Replacements in a nanobody designed against a Chloroflexota protein

The target is a gamma-butyrobetaine hydroxylase-like N-terminal domain-containing protein from Chloroflexota.

Target sequence: MNLKELPQKITLNKKEQHLEIAWQDGHLSQYPFSLLRAACPCATCRGGHENMRSEPDPLVFDMTLADSPATQVEQVEMAGQYAITIHFQDGHHYGIYTWHFLRLLCPCPSCRSRVQGE

Starting nanobody, numbered sequentially along the chain: QVKLEESGGGLVQAGGSLRLSCAASERISDNYAMAWFRQAPGAEREFVAVIAWIGEMIYYADSVKGRFTISRDNAKVTVYLQMNNLKREDTAVYFCAVLLSSRLTDDERSYDYWGQGTQVTVSS

Nothing here has been measured: all structures and effects on binding are computed predictions.

Is the nanobody with I54N and Y59L going to bind the target worse? Yes, it is predicted to bind far worse. Both positions lie in CDR2, where I54 has no steady contact and Y59 rests against the target's L12 and K14. Leucine may cover that surface less well than an aromatic ring, but the variant cannot be placed reliably, and either replacement could be responsible. The starting design remains the baseline.

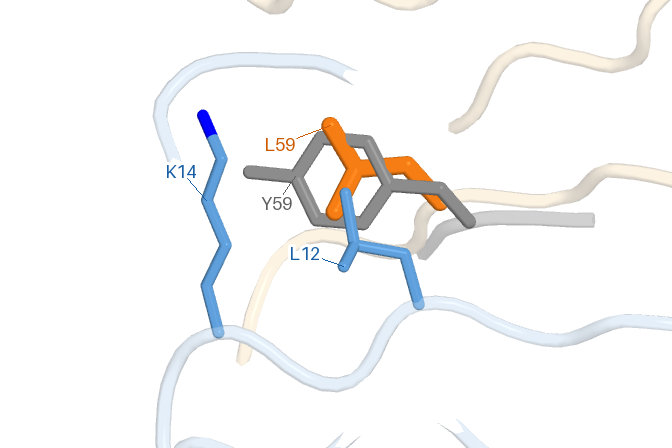
Y59L beside target L12 and K14, with the old side chain gray, the new one orange and target residues blue. Throughout, dashed lines are the polar contacts of just the one model drawn; the text goes by what most predictions agree on, which may be fewer bonds.

Would you expect Y59N with S102L to destabilise the complex? Yes, the modelled complex is greatly destabilised. S102, in CDR3, lies against target M78 and shares a backbone hydrogen bond with it. Leucine might crowd this close approach, while a small, polar asparagine at 59 offers target L12 little nonpolar surface. No dependable binding arrangement emerges to check either idea.

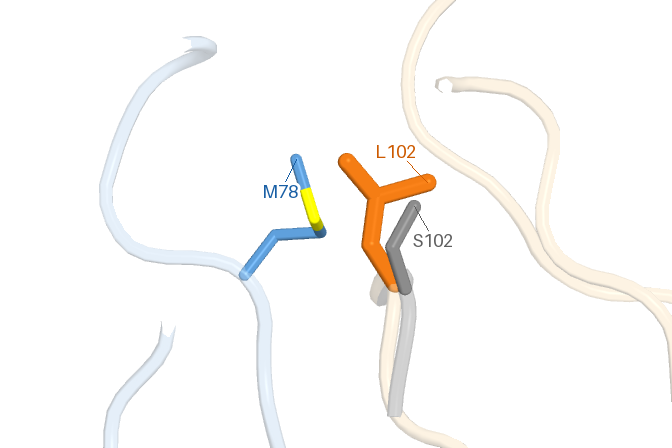
S102L beside target M78.

How do M57W and S101Y affect the thermodynamic favourability of binding? It drops sharply in the prediction. The binder's flexible M57 fits among target I10, V76 and M78, and its S101 hydrogen-bonds to target E77. Rigid, bulky rings may fit poorly at either site, though the variant's position is too uncertain to tell.

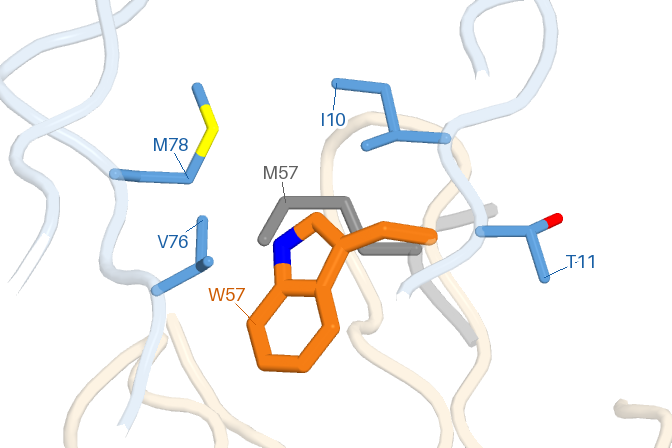
M57W, overlaid on the baseline's pose, with target I10, T11, V76 and M78.

Do E56S and S102H strengthen or weaken the complex? They are predicted to weaken it severely, leaving no trustworthy arrangement. E56, in CDR2, bonds to target I10 through its backbone, which serine could also do, so that contact does not explain the loss. Histidine may be too large beside target M78, as suspected for leucine.

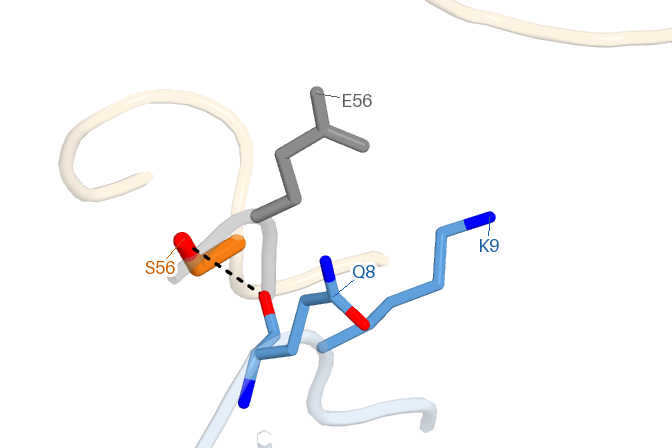
E56S near target Q8 and K9.

Does the nanobody bind better with G55P and R103L? No, predicted binding is about the same. G55, in CDR2, has no steady contact, whereas proline reaches a nonpolar patch formed by target P7, I10, M78 and W99. L103, in CDR3, lies against target Q75 and E77, as arginine does. The binder's E56 and I58 pick up target K9, E56 with a salt bridge, but M57 loses target V76 and S101 loses its bond to target E77. Gains and losses may cancel, and the baseline stands.

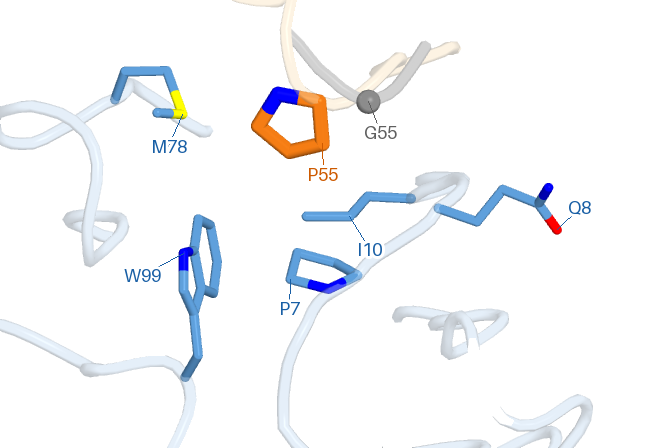
G55P with target P7, Q8, I10, M78 and W99.

Do S101G and L104G bring about stronger binding than the baseline's? No, computed binding weakens drastically, and the nanobody has no reliable placement. L104, in CDR3, touches target L12 and forms a backbone hydrogen bond with target V76. The glycines remove both its hydrophobic side chain and the hydroxyl at 101, and may also make the loop too flexible.

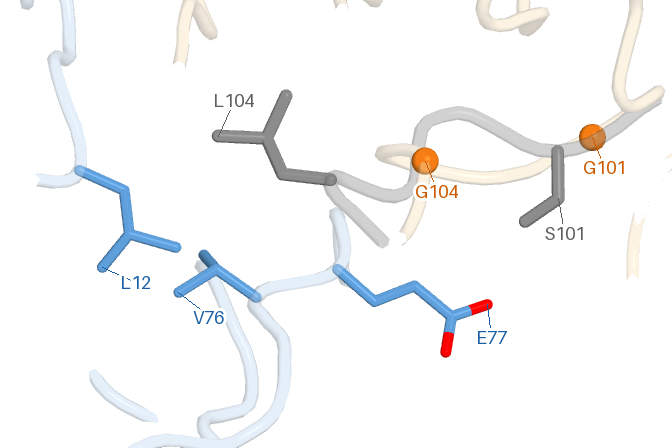
L104G and S101G, overlaid on the baseline's pose, with target L12, V76 and E77.

Is the variant with Y32I and S101R going to bind worse? No, it is predicted to bind better, and it becomes the baseline. Arginine turns serine's hydrogen bond with target E77 into a salt bridge. The binder's M57 also reaches E77, and R103 gains a hydrogen bond to target Q75. Charge pairing is a plausible cause, although position 32, in CDR1, could contribute indirectly despite having no steady contact before or after.

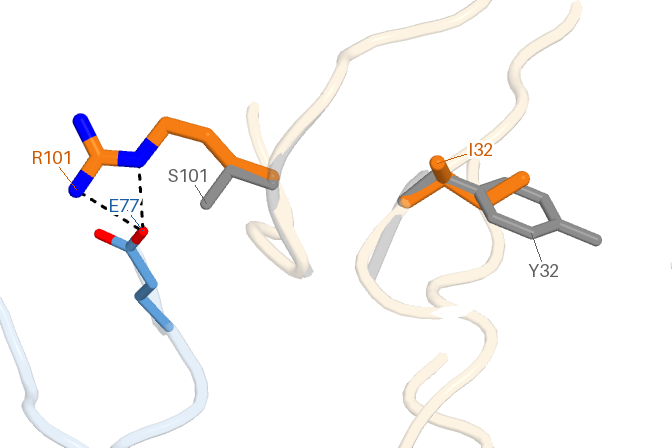
S101R and Y32I, with target E77.

Would you expect A33S with I54L to destabilise the complex? No, the modelled complex is stabilised, and both replacements are carried forward. Neither residue at 33, in CDR1, contacts the target steadily. In the current baseline I54 touches target M78 and Q81, and leucine keeps only M78. The binder also loses R103's hydrogen bond and T105's contact with target Q75. The contacts do not explain this improvement.

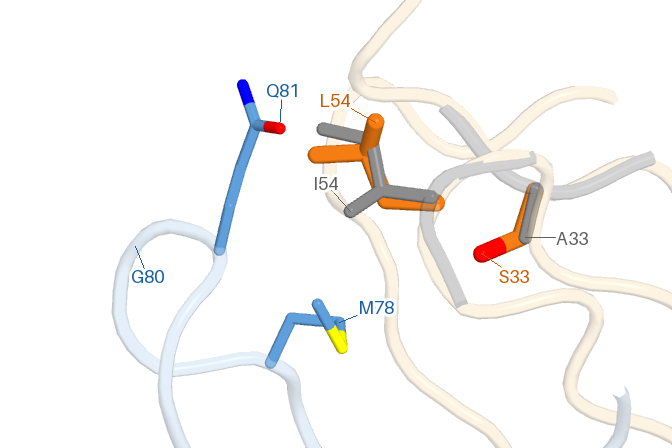
I54L and A33S, with target M78, G80 and Q81.

How is the favourability of binding affected by S102E and R103Q? It is computed to fall steeply. E102 preserves serine's contacts with target M78, but the binder's L54 loses that residue. R103 by now has a salt bridge to target E77, and glutamine trades it for a hydrogen bond to target Q75 while still touching both. Removing a positive charge and adding a negative one near E77 probably suits this acidic spot poorly.

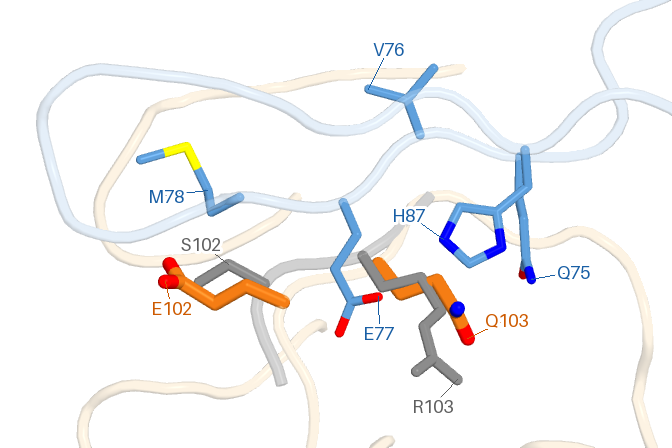
R103Q and S102E, with target Q75, V76, E77, M78 and H87.

Do E56Y and Y59L strengthen or weaken the complex? They weaken it greatly in the prediction. Y56 keeps the backbone bond to target I10, but its side chain meets target Q8, whereas glutamate meets K9. L59 still touches target L12 and K14. The binder's W53 gains target P7, M78 and W99, while L54 loses M78, M57 loses E77 and L104 loses L12. This suggests that the loops settle into a poorer fit, without showing which replacement drives the shift.

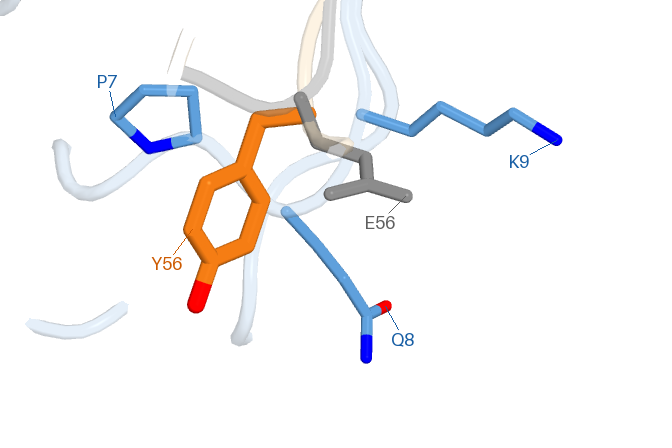
E56Y near target P7, Q8 and K9.

Does the nanobody bind better with R103T and L104Y? No, it is expected to bind far worse, and no credible complex emerges. Threonine cannot reproduce arginine's salt bridge to target E77. Tyrosine may be too bulky for the space leucine occupies beside target L12, and could disturb the backbone bond to target V76.

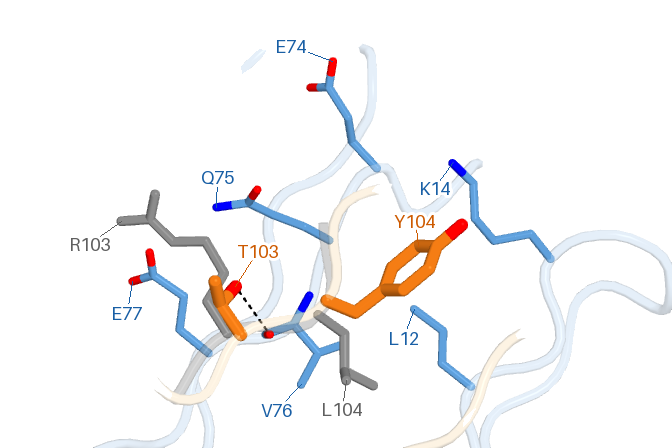
L104Y and R103T, with target L12, K14, E74, Q75, V76 and E77.

Do A52G and R101S give stronger binding than the baseline's? No, predicted binding is far weaker, with no dependable placement. Serine gives up the salt bridge to target E77, yet the starting design has a well-defined interface with serine here, so that loss may be only part of the cause. A52 has no steady target contact, but glycine could loosen CDR2.

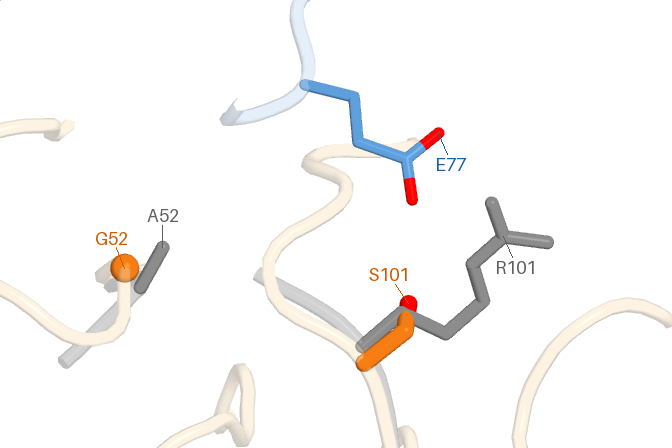
R101S and A52G, overlaid on the baseline's pose, with target E77.

Is the variant with G55L and R101K going to bind worse? No, the prediction is that it binds better, and it becomes the baseline. Where glycine only grazes the target, leucine lies against its P7, Q8, I10, M78 and W99. The binder's L54 regains target Q81 and E56 forms a salt bridge with target K9, though M57 loses target V76 and E77. K101 hardly reaches E77, so arginine's salt bridge goes. Covering the nonpolar patch is the likelier source of the gain, although neither replacement is tried alone.

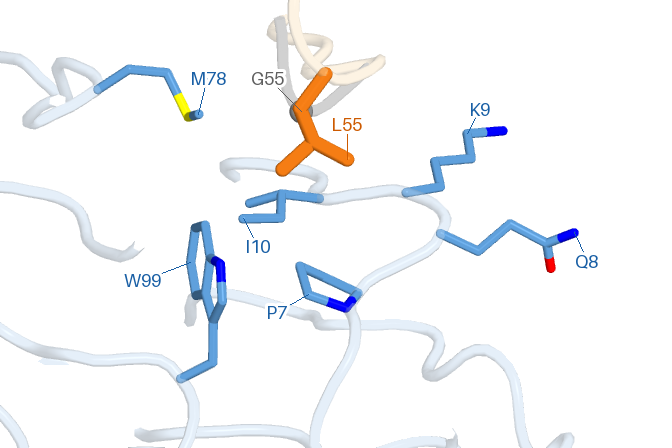
G55L with target P7, Q8, K9, I10, M78 and W99.

Would you expect T105Y with D106S to destabilise the complex? Yes, the computed complex is much less stable. In CDR3, tyrosine makes fuller contact with target Q75 than threonine's glancing touch. However, serine loses aspartate's salt bridge to target K14 and finds no steady partner. The lost charge pair probably outweighs the added contact, though the tyrosine could itself be unfavourable.

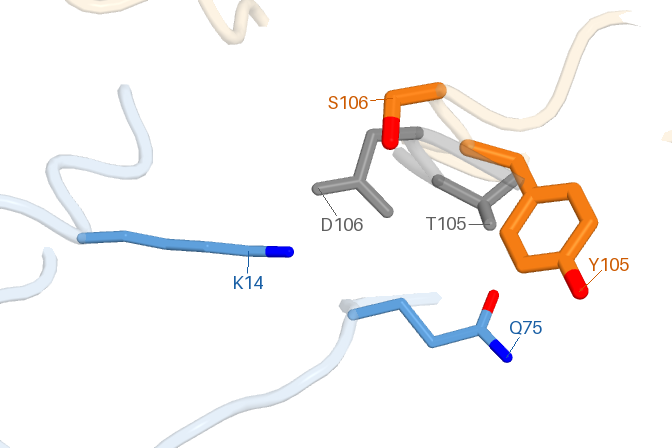
T105Y and D106S, with target K14 and Q75.

How do R103E and L104A affect the favourability of binding? It goes down a long way in the prediction. E103 hydrogen-bonds to target Q75 but puts a negative charge beside target E77, where arginine forms a salt bridge. A104 keeps the backbone bond to target V76 but no longer reaches target L12. The binder's K101 now pairs with E77 and M57 touches it, while L54 loses target Q81. Repulsion and lost hydrophobic contact plausibly outweigh the new pairing.

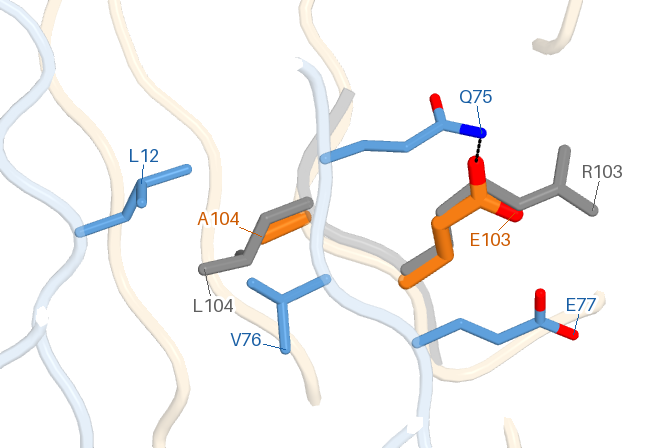
R103E and L104A, with target L12, Q75, V76 and E77.

The best design is therefore the baseline from the round with G55L and R101K. It differs from the start by Y32I, A33S, I54L, G55L and S101K, has a confidently modelled interface, and is predicted to bind far better.

Final nanobody: QVKLEESGGGLVQAGGSLRLSCAASERISDNISMAWFRQAPGAEREFVAVIAWLLEMIYYADSVKGRFTISRDNAKVTVYLQMNNLKREDTAVYFCAVLLKSRLTDDERSYDYWGQGTQVTVSS

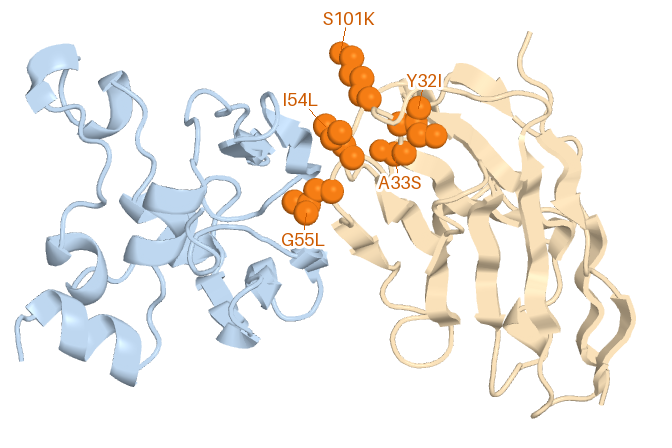
The final complex, with the target pale blue, the binder pale orange and side chains that differ from the start as orange spheres.

The predictions favor a binder that hydrogen-bonds backbone to backbone with the target's strands: binder E56 and I58 with target I10 and L12, and binder S102 and L104 with target M78 and V76. Around these bonds they favor medium-sized hydrophobic side chains, with L54 and M57 against target M78, L55 on the patch that includes target P7, I10 and W99, and L104 against target L12. The aromatic Y59 covers target L12 and K14, while framework residues D62 and K65 touch target K15 and N13.

The favored charges complement the target's: binder E56 and D106 pair with target K9 and K14, and binder R103 with target E77. Arginine and lysine at 101 both appear in improved designs, though a salt bridge from there is not essential.

The changes to avoid are less certain, because replacements always come in pairs. The predictions go against variants that enlarge S102, put an aromatic ring at 56, 57 or 104, shrink Y59 or L104, remove the charge of D106, or bring an acidic side chain close to the target's E77.